# Side-chain changes in a minibinder against a Parcubacteria Nudix hydrolase domain-containing protein

An arginine projects from one of the target's helices into a cluster of polar groups on the binder, at the edge of a site where leucines lie among other arginines. The target is a Nudix hydrolase domain-containing protein from the unclassified Parcubacteria group, and the binder is a three-helix design of 69 residues.

Target sequence: MITHQRHFACAVICRRTREGLQALVFESVTTNPRTGRAGKIKLKFPGGMQKGLETAFETMTREVQEETGLKVTGARRVYERESPENRKIIQFGFLVEIDDCTGVLHTRGMRDGNTTLSKPTWVDVRVILRGGLIDNHHRMFLAALRDFRRC

Starting binder: SREETAYRLIAIVDVVLERVNPPKEAEDRALRLLAEMLDALGDPEEFERVMDEVIELLKEAIREAERNQ

Predicted starting complex, target first:
């Protein structure tokens, strides 16, 4: 069987504060179009699906700029796995330090189909660990935390 | 330091979870324990207690994976 794989790429954008390590996330809510019922609020890292012939890095930087306003100038790829929900999709995760970004964060959320995203928000990693990350993002998050200690 | 130890343990948890691929409930429990460990950085007795819980959780996950192989 020949499979055609596309990719999804996200960034765990981190900063260190005197109160601890934070990462940039959105609160995400998806509404079921059949019932009109909103799902639970989940945390999402900036990212999205490949367009055209983008590399994983290009997908990540485009989506980060669109969703957050930040321009990524350096990153480390820390995660690569087939999506458990769709094996035709490879998920990439990047660790990005805020010092390798320029630009100004967006101050408003956005809507993408049946999903509403909050404005990008810095959240303490302890809260993220306890919160409901959307689907399989927690494995990507752990990979990012592992590699952050090297900095 | 306790912070360095915590992040080393996070790395071990990452490797174990990837290798064992446990049910979501077990993963969620592991993540909550990691958050508790980071909360306890300023309290040596509590940090050691939580670290021991993380280690025991890892041991059980490995034993469970071995029994199922």
């Amino acid at each position: 069987m020949i499979t055609h794989q596309r990719h999804f790429a996200c960034a765990v954008i981190c900063r260190r504060t005197r109160e601890g390590l934070q990462a940039l996330v959105f609160e995400s809510v998806t509404t079921n179009p059949r019932t009109g019922r909103a799902g639970k609020i989940k945390l999402k890292f900036p990212g999205g699906m490949q367009k055209g012939l983008e590399t994983a890095f290009e997908t990540m930087t485009r989506e980060v700029q669109e969703e957050t306003g930040l321009k990524v100038t350096g990153a480390r790829r820390v995660y690569e796995r087939e999506s458990p929900e769709n094996r035709k999709i490879i998920q990439f995760g990047f660790l990005v330090e805020i010092d390798d970004c320029t630009g100004v964060l967006h101050t408003r959320g956005m809507r993408d189909g049946n999903t509403t995203l909050s404005k990008p928000t810095w959240v303490d990693v302890r809260v993220i660990l306890r919160g409901g990350l959307i689907d399989n993002h927690h494995r990507m998050f752990l990979a990012a935390l592992r590699d952050f200690r090297r900095c | 330091s306790r912070e360095e130890t915590a992040y080393r343990l996070i790395a071990i948890v990452d490797v174990v979870l990837e290798r064992v691929n446990p049910p979501k409930e077990a993963e969620d429990r592991a993540l909550r324990l990691l958050a508790e460990m980071l909360d306890a950085l300023g309290d040596p007795e509590e940090f050691e207690r939580v670290m021991d819980e993380v280690i025991e959780l890892l041991k059980e996950a490995i034993r469970e994976a071995e029994r199922n192989q």

That arginine is target R139, which hydrogen-bonds to binder N21 and the L17 backbone and forms a salt bridge with binder E27. All structures and effects on binding described here are computational predictions, not measurements. Each mutant is compared with the template, the best design up to that point.

## L17H, A35N and L38A

The combination of L17H, A35N and L38A is computed to be strongly unfavorable. In the template, binder A35 rests against target R126, L129 and R130, and binder L38 lies along R126. The mutant cannot be placed reliably on the target. Crowding at position 35 and lost packing at 38 are plausible causes, but neither is separable from the change at 17.

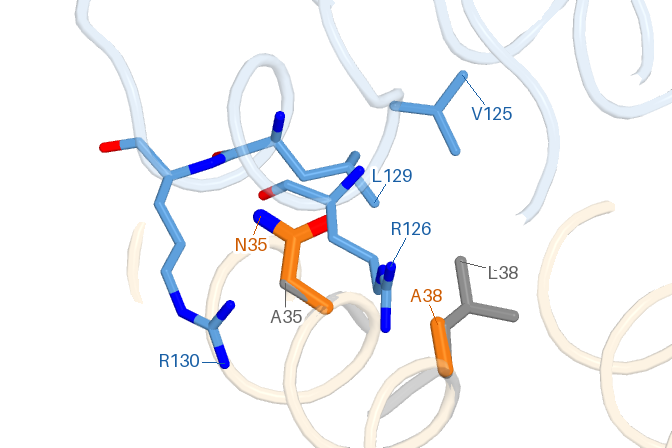
L38A and A35N are overlaid on the template's pose, with old side chains in gray, new ones in orange and target V125, R126, L129 and R130 in blue. In every panel, a dashed line is a polar contact in that particular model; only those that persist from model to model count as bonds in the text.

## E3A, R8W, D14N and A35H

Introducing E3A, R8W, D14N and A35H is computed to be highly unfavorable. The changes remove the acids that pair with target R16 and R146, enlarge binder A35 and replace an arginine that only grazes target R149. No dependable complex emerges, so the share of each change is unknown.

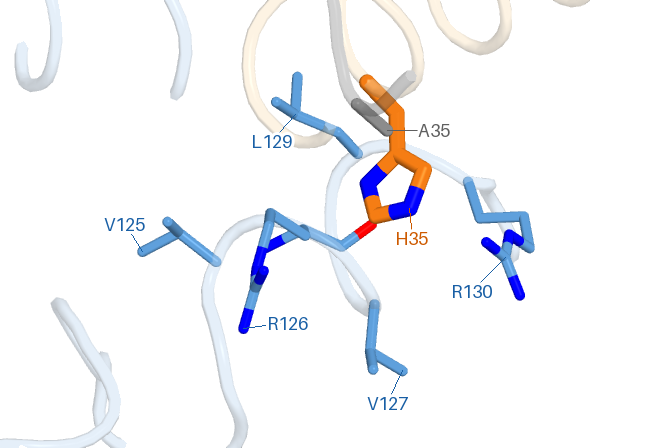
A35H is shown with target R126, L129 and R130.

## Y7L, L17Q, E27W and L38Y

For Y7L, L17Q, E27W and L38Y, the computed effect is very unfavorable. In the template, binder Y7 contacts target L21 and R149, while binder E27 engages target H138 and R139. Tryptophan cannot reproduce the glutamate's salt bridge, and tyrosine at 38 may crowd target R126. Both explanations are tentative because the mutant's placement is uncertain.

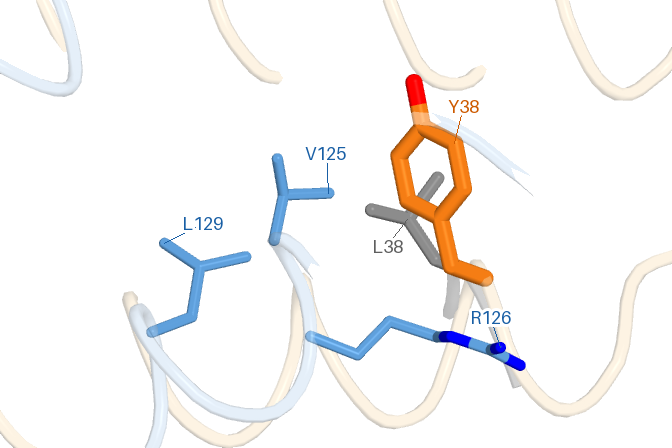
L38Y is superimposed on the template's pose beside target V125, R126 and L129.

## E4R, L17V and L31M

The mutant carrying E4R, L17V and L31M is computed to be favorable and becomes the template. Binder V17 packs against target R139 in place of the earlier backbone hydrogen bond, and binder E27 now also lies against that arginine. Binder M31 retains the leucine's contacts with target L129 and L142 but not H138, while position 4 has no lasting contact in either form.

Closer packing around R139 may outweigh the packing lost by binder Y7 at target R149 and by binder E18 at target R81, although no single change can be credited.

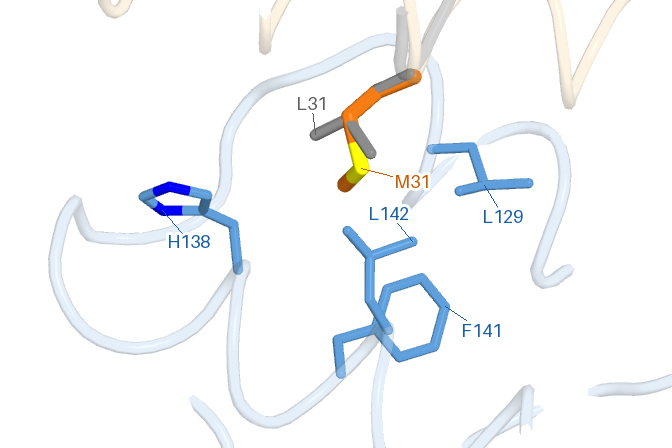
L31M appears among target L129, H138, F141 and L142.

## A11W, D14I, E36F and L38I

Together, A11W, D14I, E36F and L38I are computed to be strongly unfavorable. In the template, binder A11 and D14 sit against target R146, binder E36 brushes target R130 and binder L38 meets target R126. Bulky nonpolar groups may suit these charged surroundings poorly, but the mutant yields no reliable complex in which to check this.

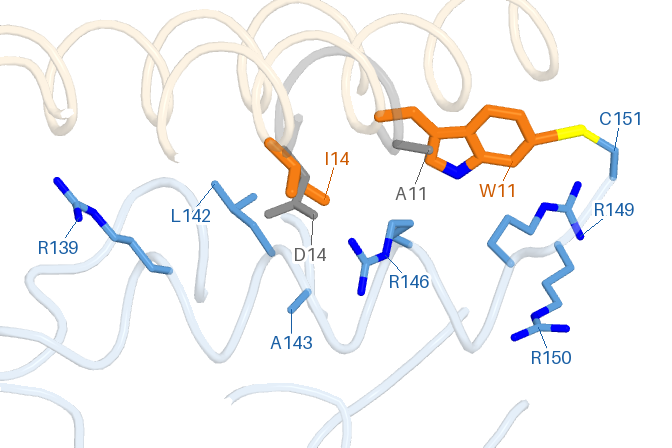
D14I and A11W are drawn with target L142, A143, R146 and R149.

## K24R

On its own, K24R is computed to be favorable and is carried forward. The lysine forms a salt bridge with target D135, whereas the arginine hydrogen-bonds to the backbone of target L133 and D135 and rests against H138. Its flat guanidinium group offers several hydrogen-bond donors, which probably suits this loop better than a single amine. The gain comes despite lost packing between binder E27 and target R139, and between binder M31 and target L142.

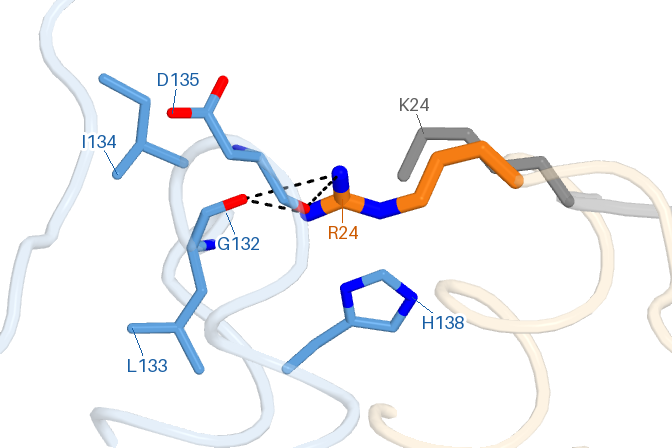
K24R is shown beside target L133, D135 and H138.

## D14A

The change D14A is computed to be roughly neutral, and the template keeps D14. Alanine still touches target L142 but gives up the packing and salt bridge with target R146. That ion pair apparently contributes little net benefit, perhaps because water competes for both charges.

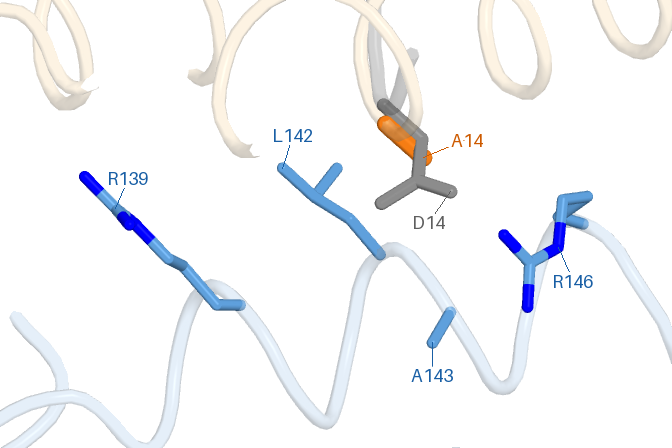
D14A appears with target R139, L142, A143 and R146.

## Y7W, L34N and M51G

A strongly unfavorable effect is computed for Y7W, L34N and M51G. Binder W7 packs against target L21, L145 and F148, where tyrosine makes only glancing contact with the target, and binder N34 meets target L129. Binder E18 loses its salt bridge to target R139, and binder R24 its hydrogen bond to target D135.

The contacts alone do not explain so large a drop. A polar amide at 34 or a helix-weakening glycine at 51, which has no steady target contact, may disturb the binder's own fold.

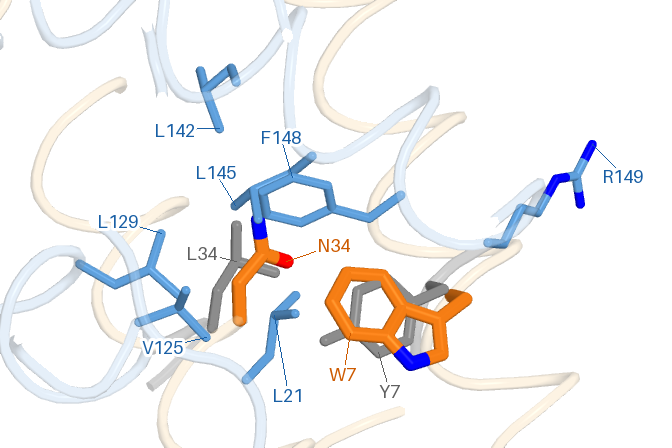
Y7W and L34N are drawn with target L21, L129, L145 and F148.

## N21D

Taken alone, N21D is computed to make little difference and is not adopted. The binder loop's hydrogen bond to target R139 becomes a salt bridge, while binder R24 trades its backbone hydrogen bond at target D135 for a salt bridge. These shifts, with some added packing by binder Y7 and E27, may simply balance out.

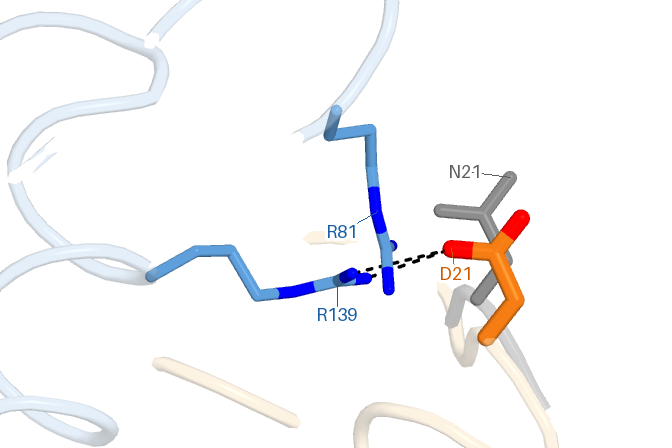
N21D is shown with target R81 and R139.

## V17K

The V17K mutant is computed to be unfavorable, so valine stays. Lysine maintains packing against target R139 and reaches L142, but the salt bridge between binder E18 and R139 disappears. A positive charge beside this arginine probably costs more than the added contact returns.

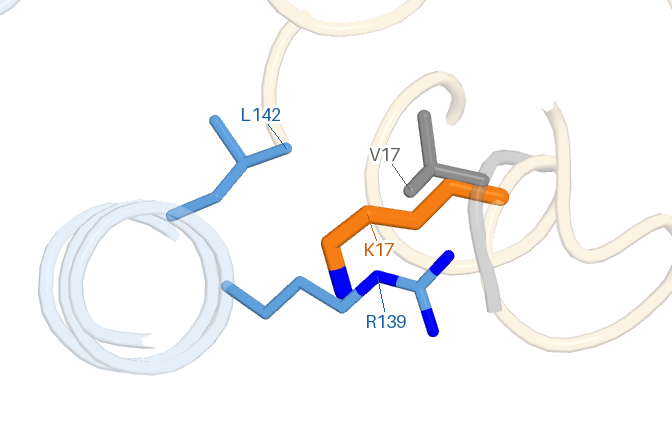
V17K appears next to target R139 and L142.

## Y7W, E18D, N21D and E36D

As a set, Y7W, E18D, N21D and E36D are computed to be favorable, and all four enter the template. Binder W7 settles against target L21, L145 and R149. Binder D21 and D36 gain salt bridges to target R139 and R130, respectively, while binder D18 keeps the bridge to target R81 but not the one to R139. Binder M31 regains target L142, and binder E3 loses its pairing with target R16.

A larger ring on the leucines and better-placed acids could both contribute. N21D is neutral alone, so the gain presumably needs at least one of its companions. The result also suggests that tryptophan is not the main liability in the earlier Y7W mutant.

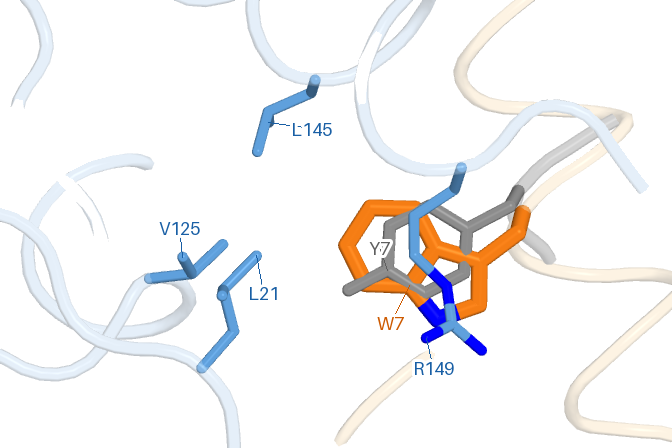
Y7W is drawn with target L21, V125, L145 and R149.

## D14V

For D14V, the computed effect is unfavorable. Valine still contacts target L142 and R146 but lacks the aspartate's salt bridge to R146 and hydrogen bond to the target A143 backbone. Binder I10 and A11 also lose their packing against target L145 and R146, respectively. Since alanine is tolerated in an earlier template, valine's branched shape is a likelier cause than the missing charge.

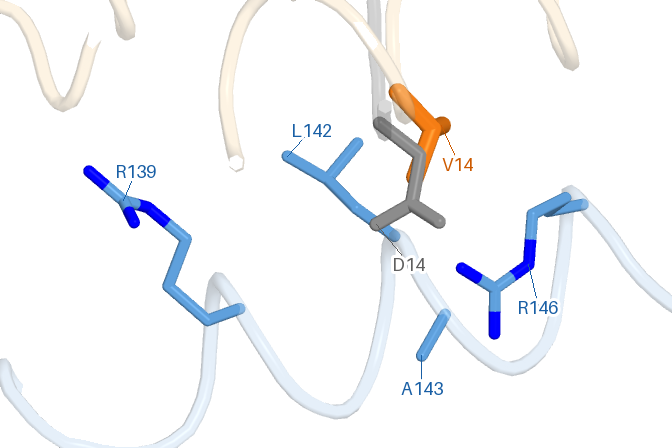
D14V is shown among target R139, L142, A143 and R146.

## D14E

Lengthening the acid through D14E is computed to be about neutral, leaving the template unchanged. Glutamate preserves the salt bridge to target R146 and packs against L142 and A143, without the backbone hydrogen bond. The position seems to accept extra length more readily than branching near the backbone.

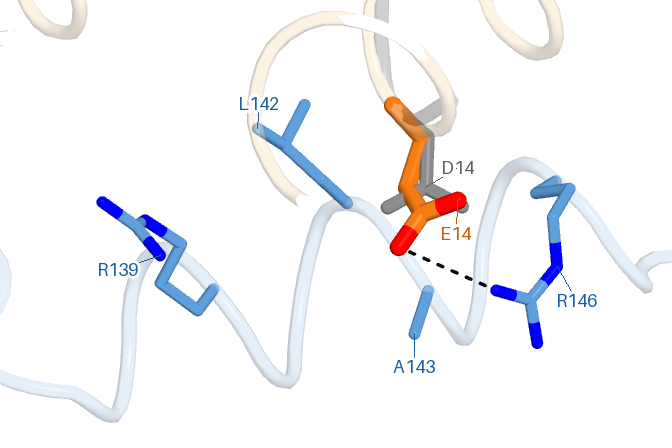
D14E appears alongside target R139, L142, A143 and R146.

## D18A, R24E, L34F and L38F

Combining D18A, R24E, L34F and L38F is computed to be highly unfavorable. Binder A18 loses the salt bridge to target R81, although binder D21 picks one up. Binder E24 only skims target N136 and H138, forfeiting the arginine's hydrogen bonds to the loop, and both phenylalanines contact target L129. The charge reversal near target D135 is a likely contributor, given the benefit of K24R, but it is not isolated here.

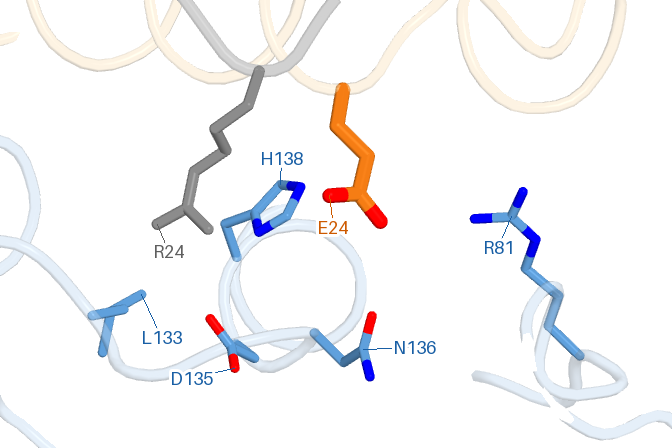
R24E is drawn with target L133, D135, N136 and H138.

## A35L

The single change A35L is computed to be strongly unfavorable. Binder A35 nestles among target R126, L129 and R130, close enough for its backbone to hydrogen-bond to R130. With leucine there, no trustworthy bound arrangement is found. The likely reason is that a larger side chain holds the two helices apart.

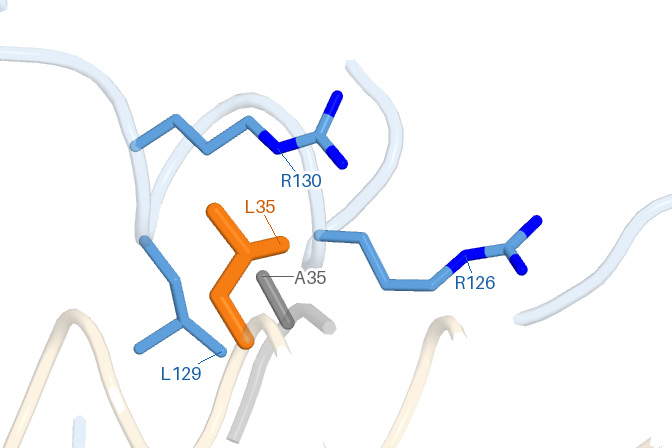
A35L is shown with target R126, L129 and R130.

## V17P, L34K and A35R

The computed outcome of V17P, L34K and A35R is very unfavorable, and the mutant's position on the target is unresolved. Proline may distort the binder helix beside target R139, lysine brings charge near target L129 and L142, and arginine adds bulk and like charge near target R126 and R130. Judging from A35L, the change at 35 could be sufficient.

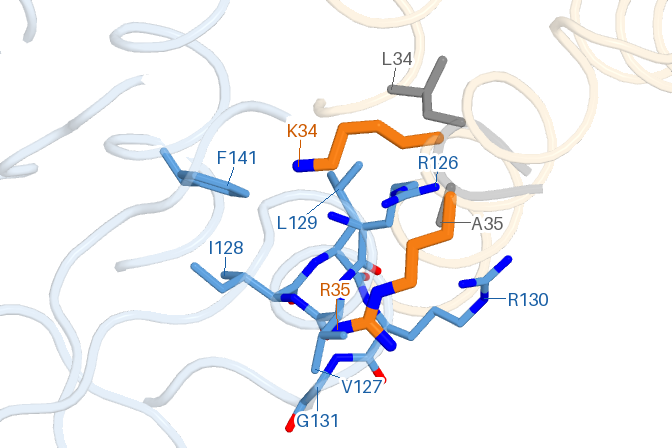
A35R and L34K are overlaid on the template's pose near target R126, L129, R130 and F141.

## The resulting design

The best design carries E4R, Y7W, L17V, E18D, N21D, K24R, L31M and E36D. Its interface is predicted with confidence and is computed to be far more favorable than the starting one.

Final binder: SRERTAWRLIAIVDVVVDRVDPPREAEDRAMRLLADMLDALGDPEEFERVMDEVIELLKEAIREAERNQ

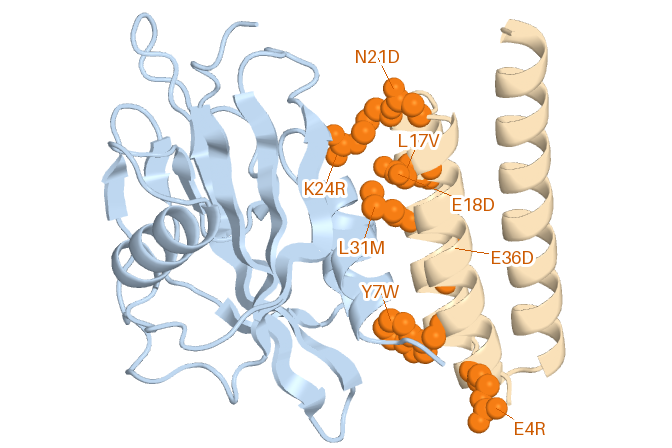
The whole final complex shows the target in pale blue and the binder in pale orange, with side chains that differ from the start as orange spheres.

## What the target wants from a binder

The predictions favor nonpolar side chains over the target's leucines: tryptophan at binder position 7 against L21 and L145, and methionine at 31 against L129 and L142. Around these, they favor binder acids facing target arginines, with D18 at R81, D21 and E27 at R139, D36 at R130, and D39 at R126 and R130. Binder V17 and L38 pack along target R139 and R126. Most of these preferences rest on combined changes or on modelled contacts alone.

Single changes give the clearest support to arginine at binder position 24, which grips the target's loop backbone, and to a small residue at 35, where every mutant that enlarges the alanine fares far worse. Binder position 14 accepts aspartate, glutamate or alanine. The predictions argue against bulk at 35, branching near the backbone at 14 and positive charge at 17, and, less directly, against an acid at 24 or proline and glycine within the binder's helices.